Mutating a nanobody against the ribosomal silencing factor RsfS

The starting design is a nanobody (VHH) of 112 residues, modelled with all three of its CDR loops against RsfS from Ichthyocystis.

Target sequence: MDDLLHQLIINTLETHKAQDVVFLDTSSFSTIFDSMIVASVGNPRHVQALGRYLVEALRKDKYQIVGVEGEGDGNWILIDAGVTIIHIMLTEVREYYAIEELWNKSPGSSRK

Starting nanobody: EVQLVESGGGLVQAGGSLRLSCVASGITYPMLAGAWYRQPPGNERDWVATIVPTITLFADSVKGRFTVSRDNAKNTLYLQMNSLEPEDTATYYCWDNGEKIWGQGTLVTVSS

Modelled complex:
């Protein structure tokens, strides 16, 4: 369990005013990563800035960043930190895609 | 009006392959969060695969045999099914998590 990594991610998101930060356990569907963290913010420039802050925080504490996608449009940034995937989304985009609900419809998305 | 239309189902011999398509029309945002389900005769609808940006997930029963992809320019999800087995016989449904809708389904019958 990567409690220090999750804590760093959540603390960084909250310090920089992300809203509705949610942790999802994905270990029952995937052997590649164990968790997702989803957060939203109110405007595209804030999405982009929060993505940069999180990348900086992960690098400062020497966590691996496997990849970053979506940096350019400010709708949905995905940061792949290996065991944890972070989604930073514009509030309206998060509401539309409702990625948390998608996990609930999968057999492995049941609560533990 | 928002619609998902699955196609590509049919009768195939065990060991064969099929490619299913799910075409979306009338959608507000690209179909970035989608899934495939299947309903075997006389059974419940079971999760098969999920696709979100950079991540694809599969039920254990199809892992290594099925792949999922997306063509955003055509608003289409694909399910490539290889090495088909009689147990794969089902009606296959596409799900768009953004619009919260199912397609009508396409029947796949795998004979021995």

Residues are numbered sequentially along each chain, without an antibody numbering scheme. Every structure here is a prediction, and every effect is a computed judgement of the interface that no experiment has confirmed.

In CDR1, the binder's T28, Y29, P30, L32 and A33 gather around the target's helical tyrosines Y96 and Y97, with L32 also reaching W76. CDR2 covers a largely hydrophobic surface, from the target's F33 across the strand residues E69, W76, L78 and I85 to the helical L102 and W103. CDR3 is more polar: N97 hydrogen bonds to the target's backbone at Y97 and A98, E99 hydrogen bonds to its Y96, and K100 forms a salt bridge with its E101. Mutations always refer to the binder, and each trial is compared with the parent sequence, the best design up to that point.

Trial 1 makes G98Q in CDR3, and the predicted effect is strongly negative. The glycine only grazes the target's Y96 and Y97, yet with glutamine the complex can no longer be modelled with confidence. A long side chain may not fit here, or may disturb the shape of the loop.

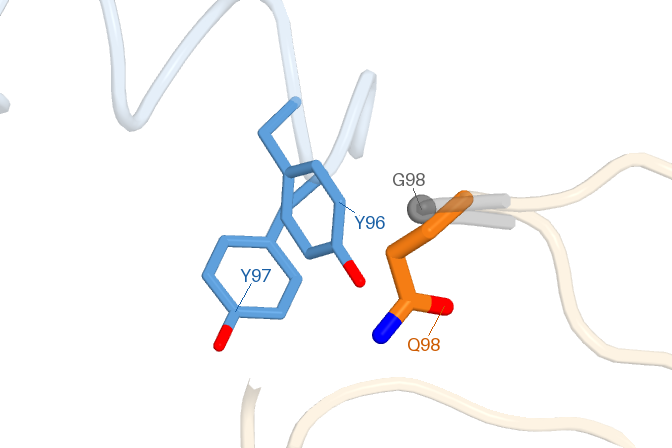
G98Q beside the target's Y96 and Y97, with the old side chain in gray, the new one in orange and target residues in blue. The close-ups each come from a single predicted structure, whose polar contacts are dashed; the text goes by what most predictions agree on, which may be fewer bonds.

Trial 2, W95D, is expected to give a much weaker binder. This CDR3 tryptophan merely brushes the target's L102, and the aspartate variant has no reliable pose. So faint a contact cannot explain the loss. The large ring may instead support the nanobody's own loops, which a small charged group would do poorly.

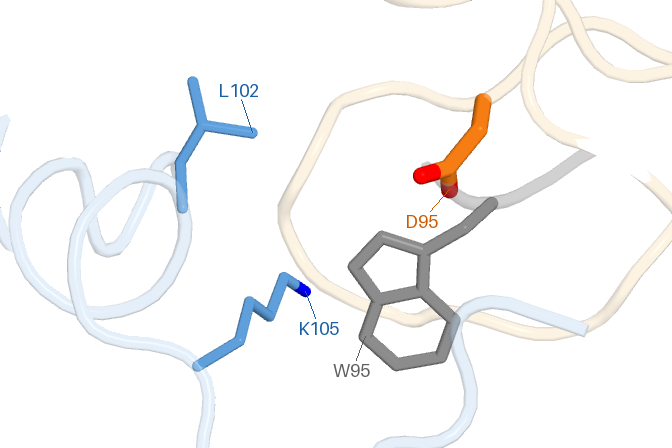
W95D with the target's L102 and K105.

Trial 3 combines Y29L+L57S, and the predicted effect is neutral, so the parent sequence stays. In CDR1, leucine keeps the tyrosine's contact with the target's Y96 but lets go of Y97. In CDR2, serine gives up the leucine's contact with the target's W103 and just skims F29. Neither lost contact appears essential in this setting.

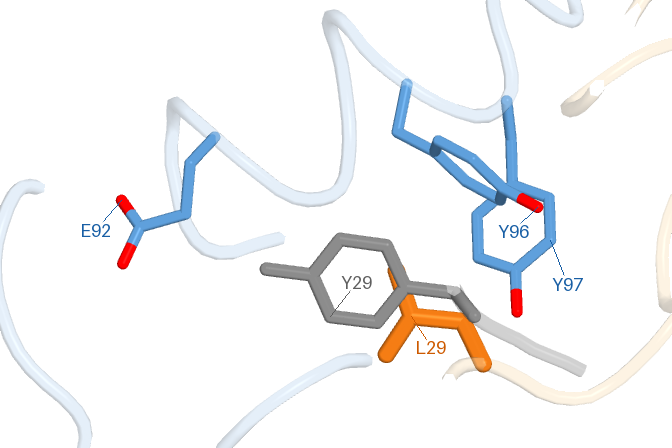
Y29L with the target's E92, Y96 and Y97.

For trial 4, G98V+E99V, the predicted effect is strongly negative. No trustworthy pose emerges. Valine at 99 cannot make the glutamate's hydrogen bond to the target's Y96, and valine at 98 puts a branched side chain where there was none. Trial 1 makes position 98 a suspect, but the two mutations are not separated.

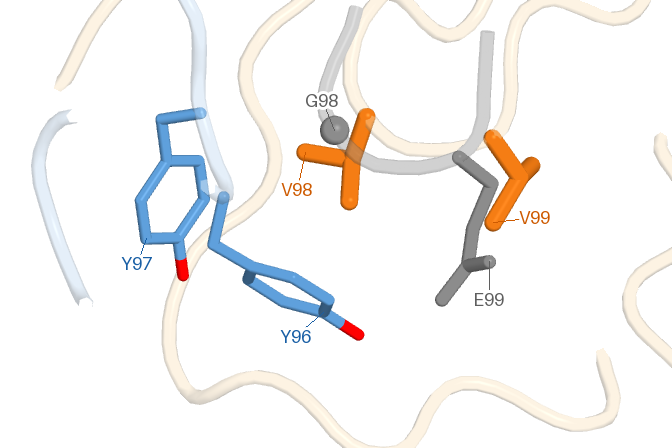
G98V+E99V beside the target's Y96 and Y97.

Trial 5 introduces Y29R+V52I, which is expected to be a stronger binder and becomes the parent sequence. Arginine still lies against the target's Y96 and Y97, and its charged tip adds a salt bridge to E92. In CDR2, V52 hardly meets the target's L102, whereas the slightly larger isoleucine rests against W103. The binder's L57 also picks up the target's S30. Both mutations suit their surroundings, and either could account for the gain.

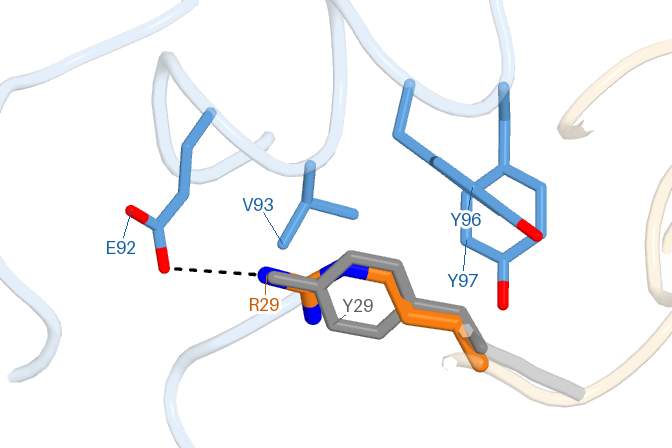
Y29R with the target's E92, V93, Y96 and Y97.

With L57S+E99R in trial 6, the predicted effect is negative. L57 touches the target's F29, S30 and W103, and serine keeps only a trace of the W103 contact. Arginine at 99 preserves both the hydrogen bond and the packing with the target's Y96, but the binder's R29 slips off Y97. Since L57S was part of a neutral pair earlier, the charge reversal may contribute, although the parent sequence has changed since then.

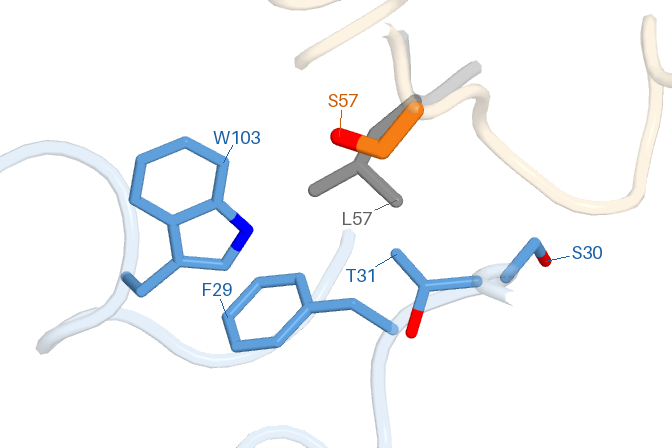
L57S with the target's F29, S30, T31 and W103.

Trial 7 makes T54S+L57V in CDR2. The predicted effect is positive, and both mutations are carried forward. Threonine simply leans on the target's E69, while serine hydrogen bonds to it, a fitting use of a hydroxyl beside a carboxylate. Valine gives up the target's F29 and S30 but stays against W103, and the binder's I55 gains contact with the target's L78. The smaller side chains may let the loop settle more closely, though their shares are unknown.

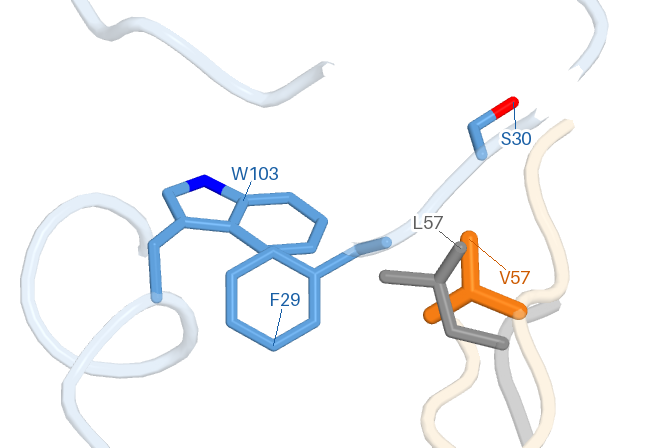
L57V with the target's F29, S30 and W103.

Trial 8, T28H+E99P, leaves predicted binding essentially unchanged and is not kept. In CDR1, histidine sits at the fringe of the target's Y96, as threonine does in the parent sequence. Proline at 99 loses the hydrogen bond and most of the contact with that tyrosine, while the binder's T50 gains the target's W103. The hydrogen bond therefore seems dispensable, or its loss is offset.

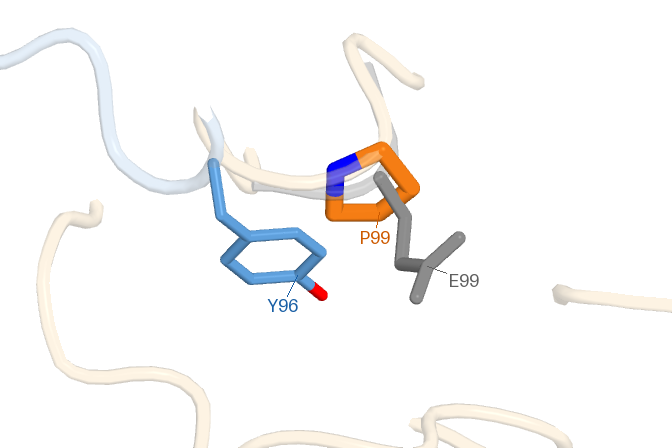
E99P beside the target's Y96.

In trial 9, I52K, the predicted effect is strongly negative. The isoleucine sits in loose contact with the target's M36, H87, I99, L102 and W103, and with lysine the binder finds no dependable placement. This pocket is mostly nonpolar, so the likely cost is burying a charge that has no good partner.

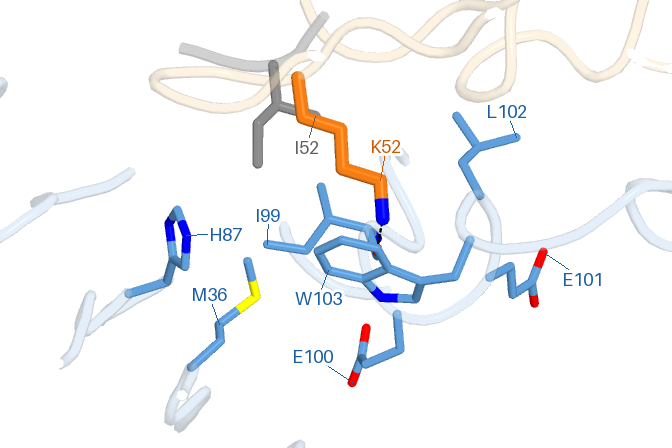
I52K among the target's M36, H87, I99, E100, E101, L102 and W103.

Trial 10 pairs L32I+K100T and is expected to be a much weaker binder. Isoleucine meets the same target residues as leucine, W76 and Y97. Threonine, short and uncharged, loses the salt bridge to the target's E101 and makes no lasting contact in its place. The binder's R29 gains a backbone hydrogen bond to the target's Y96. The lost salt bridge is the most visible explanation, but the different branching of isoleucine could also matter.

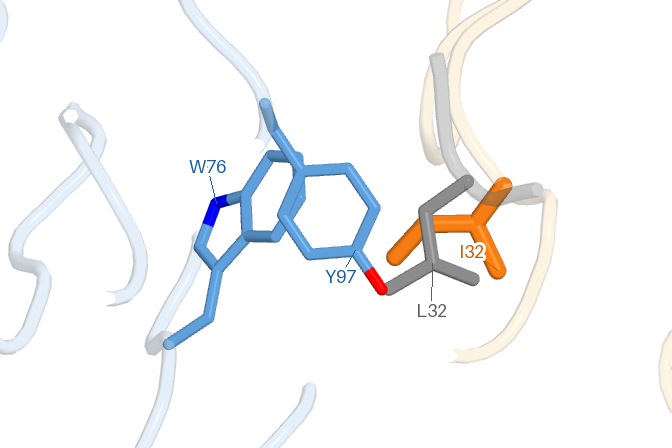
L32I with the target's W76 and Y97.

The predicted effect of trial 11, L32D+N97T, is strongly negative. Aspartate stays against the target's Y97 and hydrogen bonds to it, but leaves W76. Threonine keeps the target's L102 and the backbone bond to Y97, but drops the bond to A98. The changes spread: the binder's R29 loses the target's E92 and Y97, and E99 loses its packing with Y96, although T50 gains W103. Together the mutations appear to loosen the hold around the tyrosines.

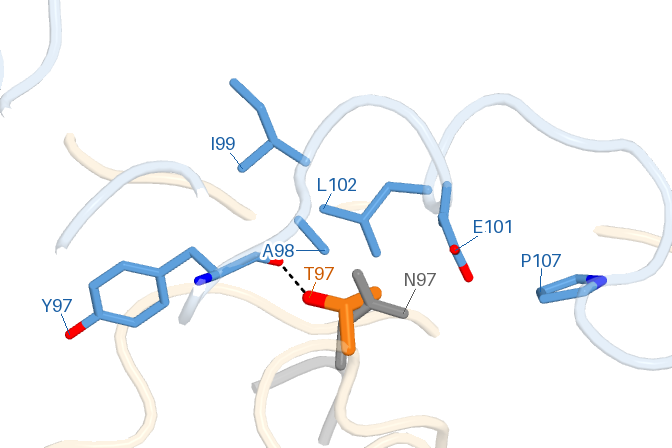
N97T with the target's Y97, A98, I99, E101, L102 and P107.

Trial 12 makes P53L in CDR2, which is expected to be a much stronger binder and becomes the parent sequence. Proline lies against the target's W76 alone, while leucine spreads across E69, W76 and L78. The neighbouring binder residue I52 now nestles against the target's W76, I99 and L102, though T50 loses L102. This single mutation earns the credit, probably because leucine covers more of the strand surface and lets its neighbour seat better.

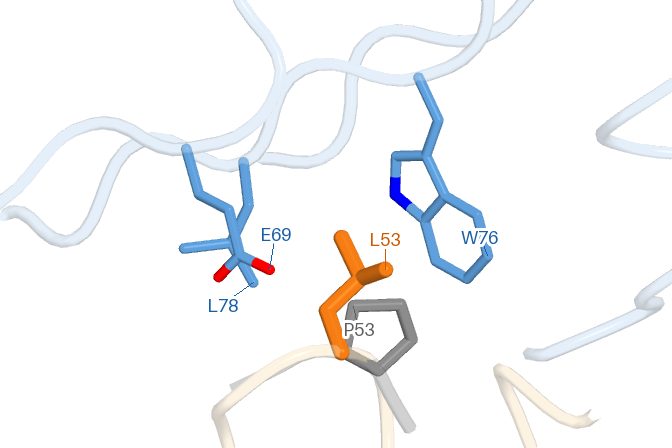
P53L with the target's E69, W76 and L78.

Trial 13 is N97M, and its predicted effect is negative. Methionine touches the target's I99 and L102, but its side chain cannot replace the asparagine's hydrogen bonds to the backbone of Y97 and A98. The binder's K100 trades its salt bridge with the target's E101 for a bond to the backbone of Y96, and A33 loses Y97. Added hydrophobic contact apparently does not repay the polar interactions lost.

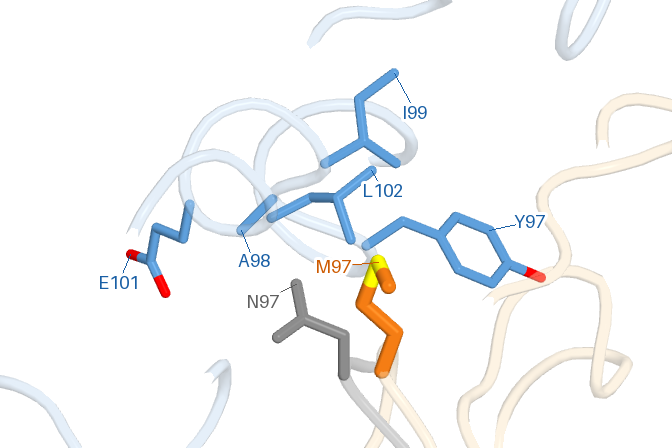
N97M with the target's Y97, A98, I99, E101 and L102.

Trial 14, L32F+G98A, is expected to bind about as well as the parent sequence, which is retained. Phenylalanine takes over the leucine's contacts with the target's W76 and Y97. Alanine fits against the target's Y96 and Y97 more fully than glycine does. Read alongside the glutamine and valine variants, this suggests that position 98 has room for a methyl group and little more.

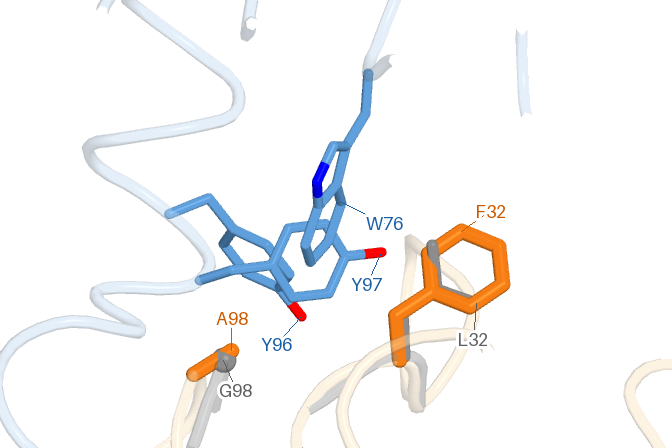
L32F+G98A with the target's W76, Y96 and Y97.

For L53P+F58Y in trial 15, the predicted effect is strongly negative. Restoring proline gives up the target's E69 and L78, and the binder's I52 loses the target's L102. At position 58 in CDR2, both aromatic rings only skim the target's F29. The result mirrors trial 12, so the reversal at 53 is the likely cause.

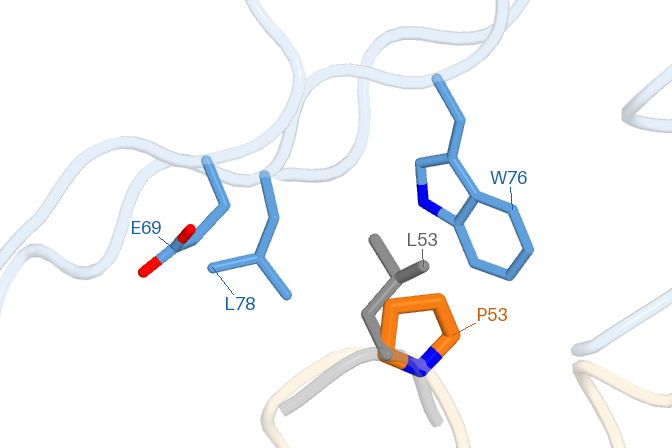
L53P with the target's E69, W76 and L78.

Trial 16, N97I, is expected to give a much weaker binder. Isoleucine keeps the target's L102 but loses the hydrogen bonds to its backbone. The binder's A33 and framework W47 come away from the target's Y97 and F29 respectively, while T50 regains L102. As with methionine, the missing amide is the probable cost, and branching close to the backbone may add to it.

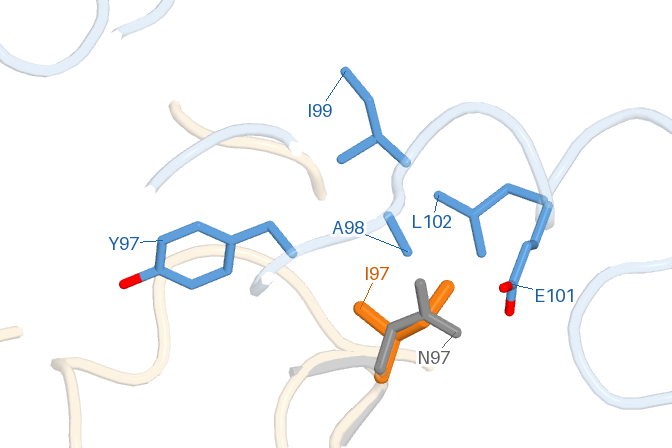
N97I with the target's Y97, A98, I99, E101 and L102.

Trial 17 makes L32D+L53G, with a negative predicted effect. Aspartate remains against the target's W76 and Y97, though a charge is a poor chemical match for those rings. Glycine leaves only faint contact with the target's E69, W76 and L78, and the binder's T50 regains the target's L102. Losing the leucine at 53 plausibly contributes, but the contacts do not explain why this pair costs less than the one in trial 15.

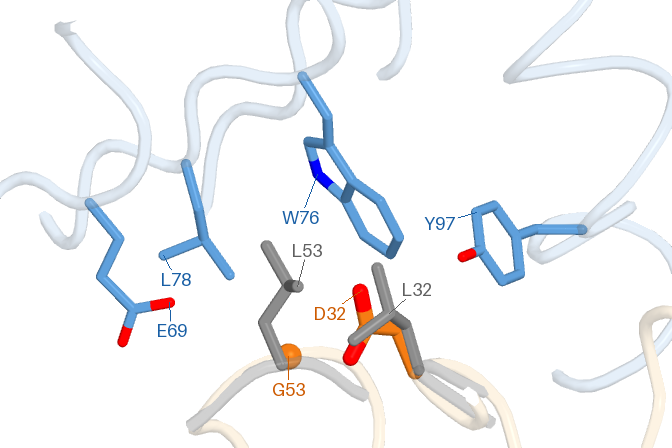
L32D+L53G with the target's E69, W76, L78 and Y97.

The best design overall comes from trial 12 and carries Y29R+V52I+P53L+T54S+L57V. It is expected to be a much stronger binder than the start, and its interface is modelled with confidence. Its framework also takes part, with W47 against the target's F29 and E44 in a salt bridge with the target's R111.

Final nanobody: EVQLVESGGGLVQAGGSLRLSCVASGITRPMLAGAWYRQPPGNERDWVATIILSITVFADSVKGRFTVSRDNAKNTLYLQMNSLEPEDTATYYCWDNGEKIWGQGTLVTVSS

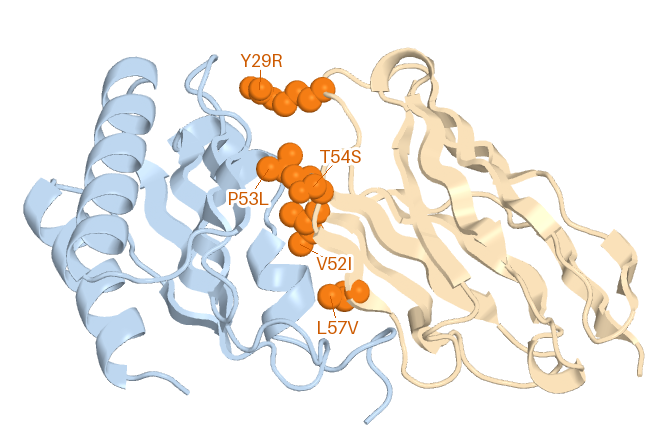
The final complex, with the target in pale blue, the binder in pale orange and the side chains that differ from the start as orange spheres.

Against this target, the predictions favor a hydrophobic CDR2 bordered by well-placed polar groups. Leucine at binder position 53, covering the target's E69, W76 and L78, has the clearest support. Beside it, they favor isoleucine at 52 in the pocket by the target's I99, L102 and W103, with nonpolar residues at 55 and 57 near F33. Serine at 54 bonds to the target's E69, and arginine at 29 spans its tyrosines to reach E92, although the changes at 29, 52, 54 and 57 gain only as members of pairs. Position 32 appears to suit leucine or phenylalanine against the target's W76 and Y97.

In CDR3, the predictions favor keeping W95, asparagine at 97 for the target's exposed backbone, glycine or alanine at 98, and probably lysine at 100 opposite the target's E101. Positions 28 and 99 look more forgiving. They disfavor lysine at 52, proline at 53, aspartate at 95, hydrophobic replacements at 97 and larger side chains at 98. Aspartate at 32 and glycine at 53 also warrant caution, since they appear only in pairs predicted to weaken binding.